Side-chain replacements in an antibody Fv against an HPr family phosphocarrier protein

The target, an HPr family phosphocarrier protein from Eubacteriales: MYSVEISVNNATGLHARPAAQLVGKAQKFSSKLIIHYNGKQADIKSIISVLAAGIKSGSVVTLEAEGSDEVEAANAIKELIESFTD

The starting Fv, with its heavy and light variable domains: VH: QVKLQQSGAEFVKAGASVKLSCKTSGYSITQQIIHWVKQSPGQGLEWIGEIIPYNDKTNYNQKFKGKATLTVDKSSSTAYMHLNSLTSEDSAVYYCTSKYSRRESWGQGTTVTVSS VL: DIELTQSPLSLPVSLGDQASISCTSSQSLLDKIGKYSLHWYLQKPGQSPKLLIYTASNRASGVPDRFSGSGSGTDFTLKISRVEAADLGIYFCSQSLNNTVTFGGGTKLEIK

Predicted starting complex, target first:
């Protein structure tokens, strides 16, 4: 198990378009991928789970990754989320 | 299982620099996190820092910022630590360790002896 | 910086005894995932440290079940139910909260 903190710096947070990009990227990895935010958990391979978490601009979240590709998956997702500019 | 093979003992003069190596095998280095640890007689274990070979990101113990520089050569699966401006206080055994999945492997250690 | 204090510094035992080693942190080691980021290592004479217990209570691969870890918050314990000669050496606790690592000062397990 490996975890990273991720800053959600884009103006609109993880809404429909960023959420769709996140889910699409996350589904490419075999690891279990869970975001922890304000006591909630979001399976980031599920669009419904990501949207339900309501992750807002300016948030810092914790990504938990577990699997054979956990380090690659966690860091790729961190790079993606932190690259969002809208 | 990840195996870690460290470079041989170093005998260096104060003020010099040294570059230690840590060759990994048995698991993709991009799925590992490499840490370096100092063991001094009577001071126990001190964490120096970590490097993530996937993106070369480093995180250092504040005490070792400016002293240690961590790098990785992914093509040779080898991590390196450069120690600069050596003093007698840098004389120690230095370990590389690999954290991968729920496992952790340690190298055999490299002794650095700094002469005044 | 998170400080870890181990007790005792030296623990003389007879083979077959139970042994108990304490590690106390200057602050809670509960992470944002709900796990305690405390680990236990054994360094046998002439060897590098080896992971025994991760996240307070999980045995690493190949570690016998006579080793058990427990604790929460700031107070953690390593227990050895029946000490064997192979268990002798120096035990370290370690924390990895907030991407920093510190080690306890060590506990030497030795024969009386």
């Amino acid at each position: 198990m490996y975890s990273v903190e991720i800053s959600v710096n884009n103006a609109t947070g993880l809404h429909a378009r960023p959420a769709a990009q996140l889910v699409g990227k996350a589904q490419k990895f075999s690891s279990k991928l869970i975001i922890h935010y304000n006591g909630k958990q979001a399976d980031i391979k599920s669009i419904i789970s990501v949207l339900a978490a309501g992750i807002k601009s300016g948030s810092v979240v914790t990504l938990e990754a577990e699997g054979s590709d956990e380090v690659e998956a966690a860091n790729a997702i961190k790079e993606l989320i932190e690259s969002f500019t809208d | 299982q990840v195996k870690l093979q460290q470079s041989g003992a170093e005998f260096v003069k104060a003020g010099a620099s040294v570059k230690l190596s840590c060759k990994t095998s048995g698991y993709s280095i991009t799925q590992q996190i490499i840490h370096w640890v100092k063991q001094s007689p009577g001071q126990g274990l001190e964490w120096i820092g970590e490097i993530i070979p996937y993106n070369d990101k480093t995180n250092y113990n504040q005490k070792f910022k400016g002293k240690a520089t961590l790098t990785v050569d992914k093509s040779s699966s080898t991590a390196y630590m450069h120690l600069n401006s050596l003093t007698s206080e840098d004389s120690a055994v230095y370990y590389c360790t690999s954290k991968y999945s729920r496992r952790e492997s340690w190298g055999q250690g490299t002794t650095v002896t700094v002469s005044s | 910086d998170i400080e870890l204090t181990q007790s005792p510094l030296s623990l003389p035992v007879s083979l077959g005894d139970q042994a108990s080693i304490s590690c106390t942190s200057s602050q809670s080691l509960l992470d944002k995932i709900g796990k305690y980021s405390l680990h236990w290592y054994l360094q046998k004479p002439g060897q590098s440290p080896k992971l025994l217990i991760y996240t307070a209570s999980n045995r690493a691969s190949g570690v016998p079940d006579r080793f058990s870890g427990s604790g929460s918050g700031t107070d953690f314990t390593l227990k050895i139910s029946r000490v064997e000669a192979a268990d002798l050496g120096i035990y370290f606790c370690s924390q990895s909260l907030n991407n920093t690592v510190t080690f306890g000062g060590g506990t030497k397990l030795e024969i009386k």

The site on the target spans strand residues Y2, S3, E5, H36, T62, E64 and E66, loop residues M1 and G67 to D69, and helix residues E70, V71, E72, N75, A76 and E79. It is rich in acidic side chains. The heavy chain mainly meets the helix and the loop before it, while light CDR-L1 lies over the strands.

All structures and binding effects described here come from a prediction model, and none has been measured in the laboratory. Antibody residues are labelled heavy or light and numbered sequentially along each chain. Each design is made from, and compared with, the best one so far, called the template.

Design 1. Light I33N puts a polar amide in place of a CDR-L1 isoleucine that rests against target M1, H36, T62 and E64. The replacement is predicted to be severely damaging, and the template stays. The asparagine forms a hydrogen bond to target E64 but gives up the isoleucine's packing, while heavy Y54 gains contact with target A76. A hydrogen bond that competes with water is probably poor compensation for a broad nonpolar contact.

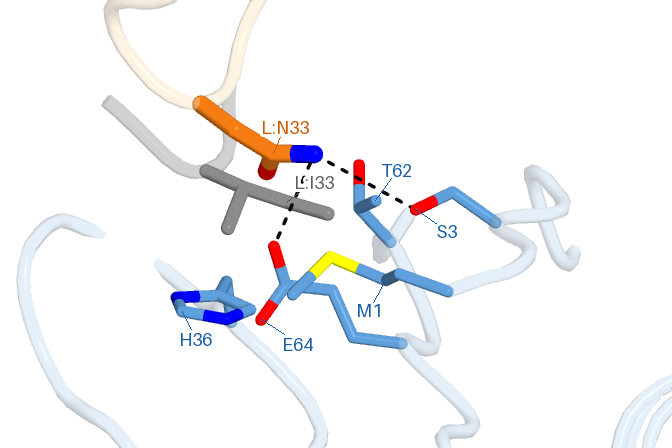
Light I33N near target M1, S3, H36, T62 and E64, with the old side chain in gray, the new one in orange and target residues in blue. In every panel, a dashed line is a polar contact in that particular model; a bond that most other predictions lack is treated as absent in the text.

Design 2. Heavy T30A trims a CDR-H1 threonine that only grazes target V71 and E72. Predicted binding is essentially unchanged, so the threonine is kept. The alanine retains a faint contact with V71. In this template, the threonine's hydroxyl and methyl groups appear to contribute little.

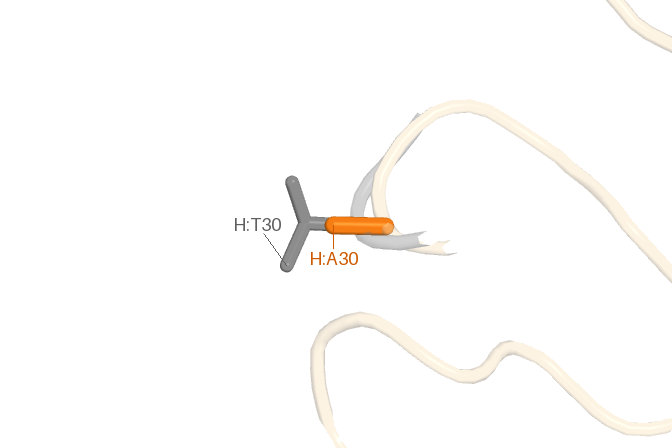
Heavy T30A, with no target residue near enough to be drawn.

Design 3. Heavy I33V removes one carbon from a CDR-H1 side chain that sits against target Y2 and V71. The calculation favors this design, and it becomes the template. Valine keeps both partners and, like isoleucine, is nonpolar and branched close to the backbone. The smaller group may fit this hydrophobic patch more comfortably, though the contacts themselves do not explain the gain.

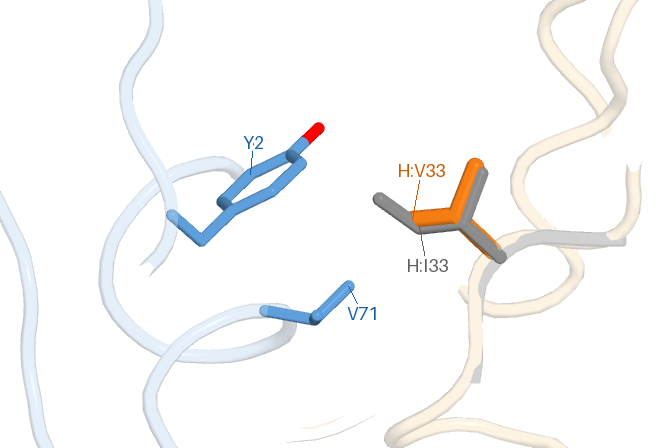
Heavy I33V beside target Y2 and V71.

Design 4. Heavy I52F introduces an aromatic ring in CDR-H2, where isoleucine lightly brushes target Y2, V71 and N75. Predicted binding is sharply reduced, and the replacement is dropped. The model finds no reliable arrangement of the complex, so new contacts cannot be read. One possibility is that the space here is too small for a rigid ring.

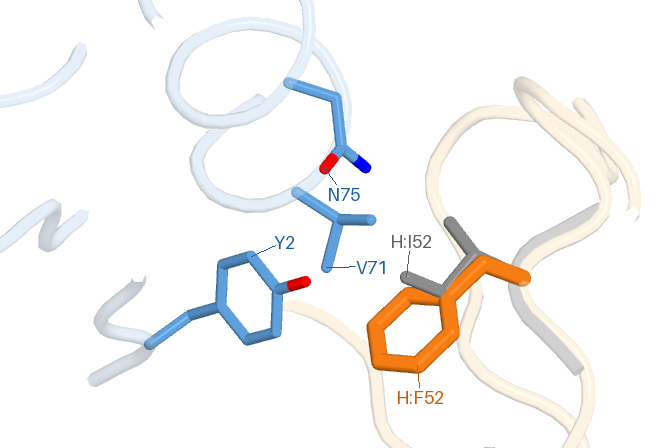
Heavy I52F with target Y2, V71 and N75.

Design 5. Heavy Q31N+N55Y changes two loops at once. Heavy Q31 lies against target D69 and hydrogen-bonds to both the backbone and side chain of E72, while heavy N55 just reaches target N75 and E79. The pair is strongly disfavored by the calculation and is not retained. Heavy N31 preserves the glutamine's interactions, heavy Y55 settles against N75, and light K32 adds packing with target E5. These contacts offer no clear cause, and the loss cannot be assigned to either replacement alone.

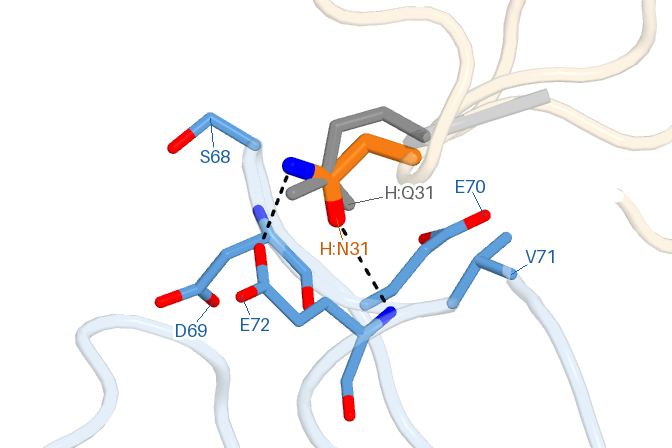
Heavy Q31N next to target S68, D69, E70, V71 and E72.

Design 6. Heavy Y54N is combined with light I33L. The tyrosine covers target E72 and N75 on the helix, and the isoleucine contacts target M1, H36, T62 and E64. Together the replacements are predicted to be highly damaging, leaving the template as it was. No dependable binding pose emerges. Removing a large ring while reshaping a nonpolar side chain may loosen both ends of the interface, but their separate effects are unknown.

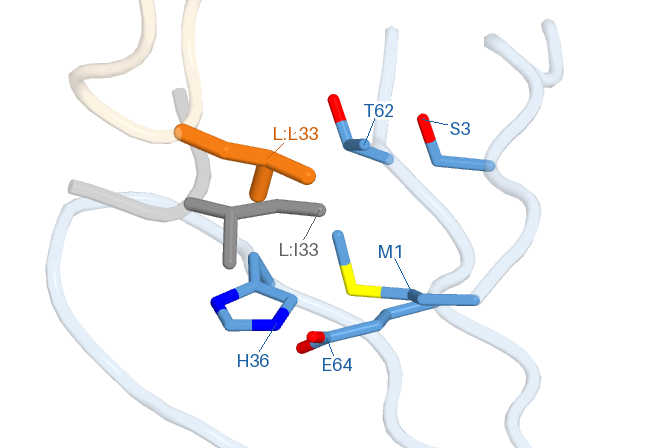
Light I33L among target M1, S3, H36, T62 and E64.

Design 7. Heavy Q31T+N55Q shortens the residue that engages target D69 and E72, and lengthens the one at the fringe of target N75 and E79. Predicted binding falls steeply, and neither replacement is carried forward. The model cannot place this Fv with confidence. Threonine may be unable to reproduce the amide's hydrogen bonds to E72, although heavy position 55 is also altered, as in design 5, and could be responsible.

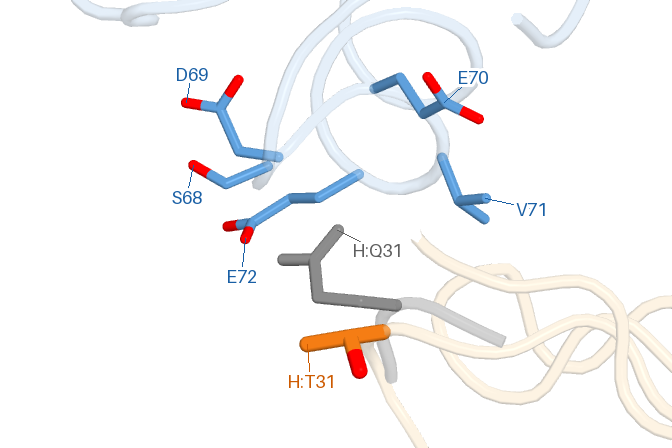
Heavy Q31T, overlaid on the template's pose, with target S68, D69, E70, V71 and E72.

Design 8. Light K32E reverses the charge of a CDR-L1 lysine that forms a salt bridge with target E5. The calculation disfavors it, so the lysine stays. The salt bridge disappears and the glutamate makes only glancing contact with target H36 and T62, while heavy Q31 gains packing against target E72. The likely cost is the exchange of an attractive charge for a repulsive one beside an acidic surface.

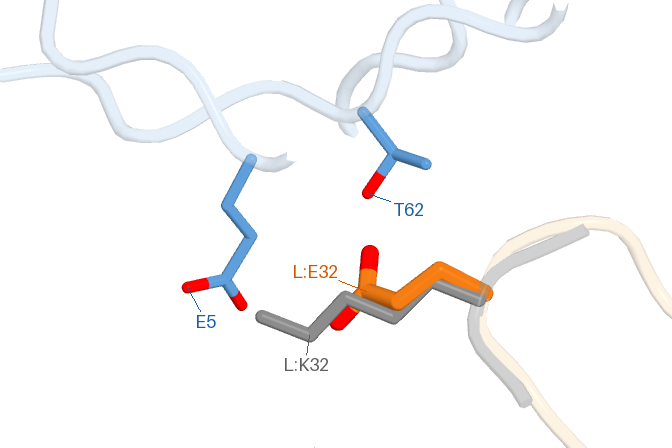
Light K32E near target E5 and T62.

Design 9. Heavy Y27F+Q31N makes two small changes in CDR-H1. Heavy Y27 hydrogen-bonds to the backbone of target S68, and heavy Q31 engages target D69 and E72. The combination is predicted to be advantageous and becomes the template, with heavy V33 retained. Heavy F27 lacks the hydroxyl and leans against S68 instead. Heavy N31 keeps the earlier interactions, packs against E72 and adds a hydrogen bond to the backbone of target V71. Heavy T30 now also touches and hydrogen-bonds to E72.

The loop seems to sit more snugly at the start of the helix, though neither replacement can be credited alone. Since Q31N also appears in design 5, that loss may stem from N55Y, or the asparagine may need F27 alongside it.

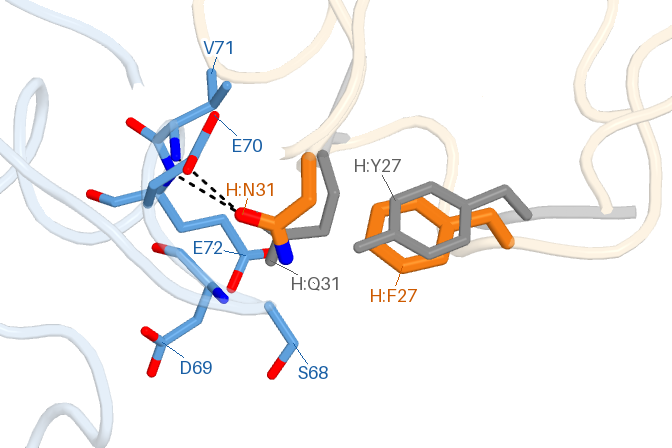
Heavy Y27F+Q31N with target S68, D69, E70, V71 and E72.

Design 10. Light I33F enlarges the side chain lying over target M1, H36, T62 and E64. It is predicted to be tolerated, with no clear gain, and the isoleucine remains. The ring keeps those partners and also reaches target S3. Heavy I52 gains packing with target Y2, and heavy Y54 contacts and hydrogen-bonds to target E79, but light K35 loses a salt bridge with E64. The gains and the loss may cancel. Taken with design 1, this suggests that the position needs nonpolar surface and has room for more than one shape.

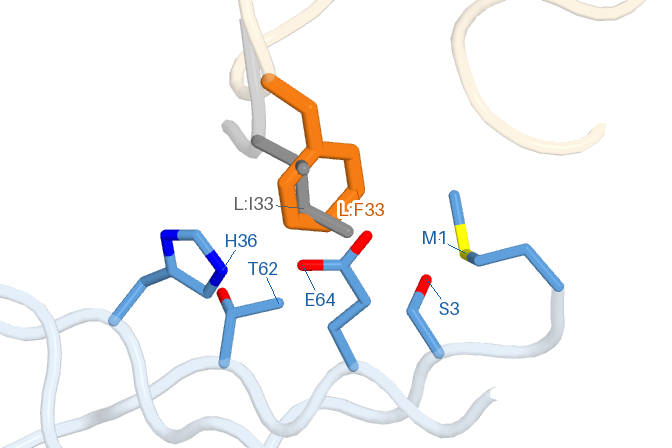
Light I33F over target M1, S3, H36, T62 and E64.

Design 11. Heavy F27L+Y54H replaces the ring resting on target S68 and the ring covering target E72 and N75. Predicted binding is reduced, and the template is kept. Leucine still contacts S68, and histidine holds E72 and N75 while also reaching V71. Heavy N31 adds packing and a hydrogen bond to the S68 backbone, and heavy I52 meets target Y2. A longer set of contacts does not guarantee a better design: the smaller side chains may cover the surface less well, but either could be the cause.

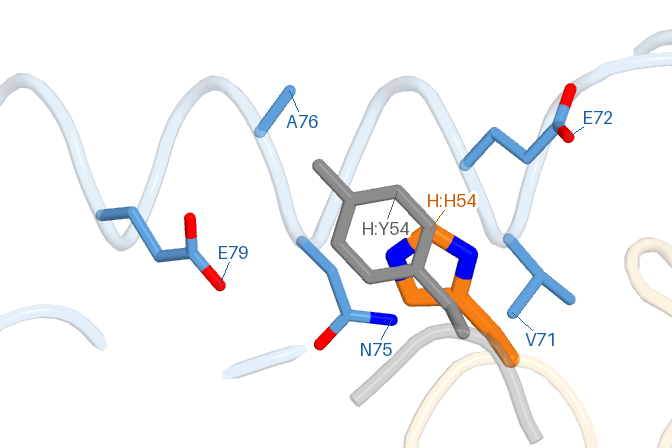
Heavy Y54H beside target V71, E72, N75, A76 and E79.

Design 12. Heavy I52V shortens the side chain at the edge of target Y2, V71 and N75. The calculation shows no real preference, so isoleucine is retained. Valine makes the same light contacts, suggesting that the extra carbon is dispensable.

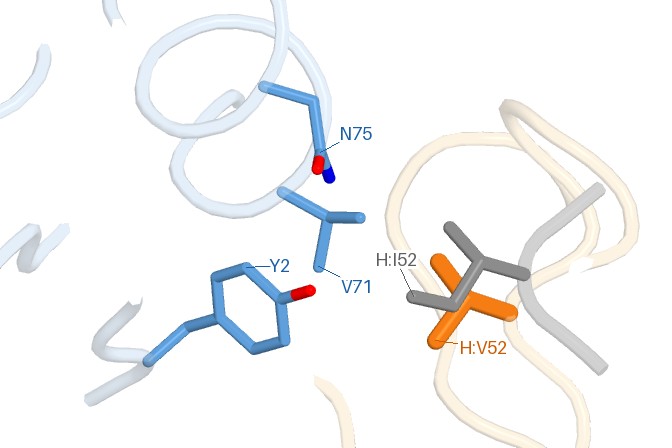
Heavy I52V near target Y2, V71 and N75.

Design 13. Heavy Y54L exchanges the tyrosine against target E72 and N75 for an aliphatic residue. This replacement is predicted to be very damaging and is discarded. Leucine touches the same partners, and heavy I52 gains packing with N75. Farther away, however, heavy F27 loses target S68, and heavy S101 loses a backbone-to-backbone hydrogen bond with target M1. Tyrosine's broad, hydroxyl-tipped ring may help set the position of the whole heavy chain, which would also fit designs 6 and 11.

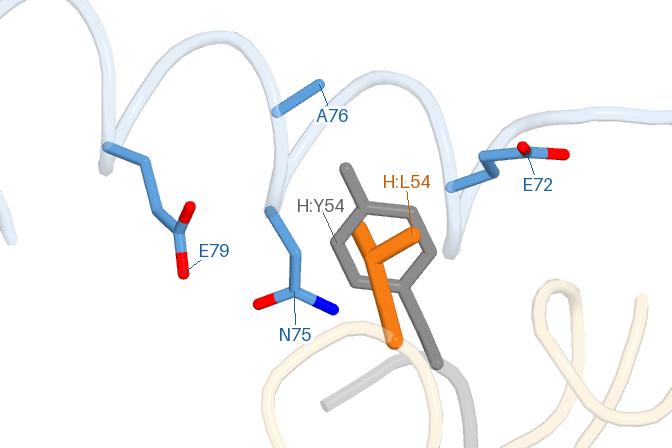
Heavy Y54L with target E72, N75, A76 and E79.

Design 14. Heavy R102L removes the charge from a CDR-H3 arginine that lies along target E66 and forms a salt bridge with it. Predicted binding stays about the same, and the template is unchanged. Leucine keeps the packing, heavy N31 gains a hydrogen bond to the backbone of target S68, and heavy I52 gains contact with target Y2. The salt bridge may be worth little, as is common for solvent-exposed ion pairs, or the new contacts may offset its loss.

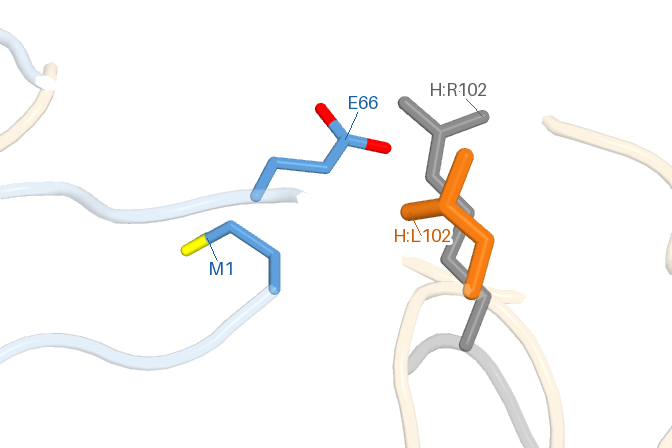
Heavy R102L next to target M1 and E66.

Design 15. Heavy I52S places a small polar residue where isoleucine skims target Y2, V71 and N75. The calculation disfavors the change, and it is set aside. Serine stays faintly in touch with Y2 and V71 but no longer reaches N75. Heavy Y54 gains contact with V71, and heavy S101 hydrogen-bonds to target E66. With phenylalanine strongly disfavored and valine tolerated, this position appears to need a medium-sized nonpolar filler.

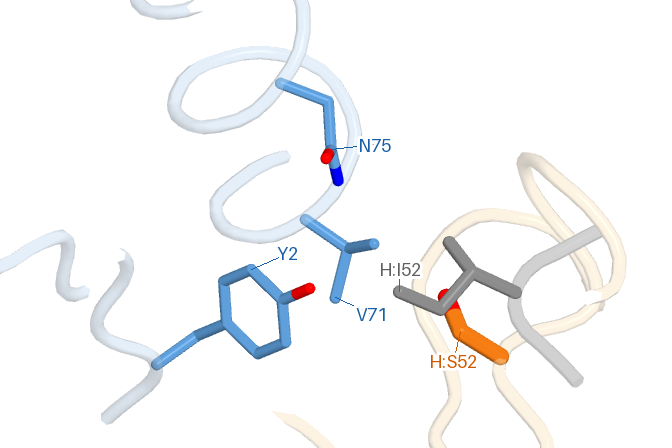
Heavy I52S beside target Y2, V71 and N75.

The best Fv overall is design 9, which carries heavy Y27F+Q31N+I33V and an unchanged light chain. Its predicted binding is improved over the start, and its modelled interface is moderately confident.

Its sequence: VH: QVKLQQSGAEFVKAGASVKLSCKTSGFSITNQVIHWVKQSPGQGLEWIGEIIPYNDKTNYNQKFKGKATLTVDKSSSTAYMHLNSLTSEDSAVYYCTSKYSRRESWGQGTTVTVSS VL: DIELTQSPLSLPVSLGDQASISCTSSQSLLDKIGKYSLHWYLQKPGQSPKLLIYTASNRASGVPDRFSGSGSGTDFTLKISRVEAADLGIYFCSQSLNNTVTFGGGTKLEIK

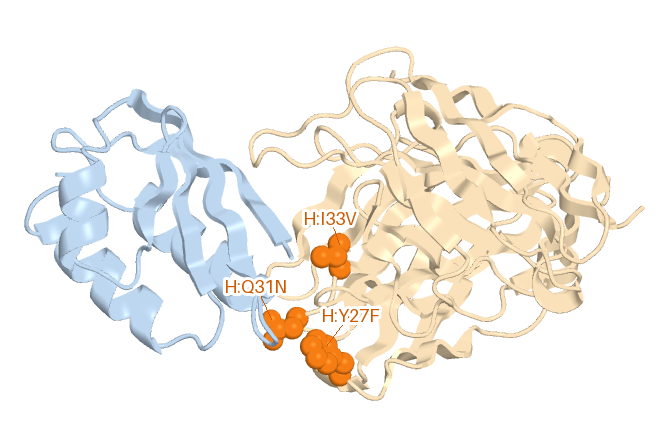
The final complex, with the target in pale blue, the Fv in pale orange and the side chains that differ from the start as orange spheres.

On the heavy chain, the predictions favor a CDR-H1 that fits closely against target S68 to E72, with F27 and N31 taken as a pair and T30 joining the hydrogen bonding to E72. Near target Y2 and V71 they favor compact, branched nonpolar residues: valine at heavy 33 and isoleucine or valine at heavy 52. Tyrosine is the preferred side chain at heavy 54, over target E72 and N75. In CDR-H3, heavy S101 bonds through its backbone to target M1 and E70, while heavy 102 accepts arginine or leucine.

On the light chain, the predictions favor isoleucine or phenylalanine at position 33 and a lysine at 32 facing target E5, with light K35 pairing with target E64. They argue against a negative charge at light 32, asparagine at light 33, a bulky ring or a small polar residue at heavy 52, and giving up the tyrosine at heavy 54. Larger residues at heavy 55 also call for caution, although they appear only in combination with other replacements.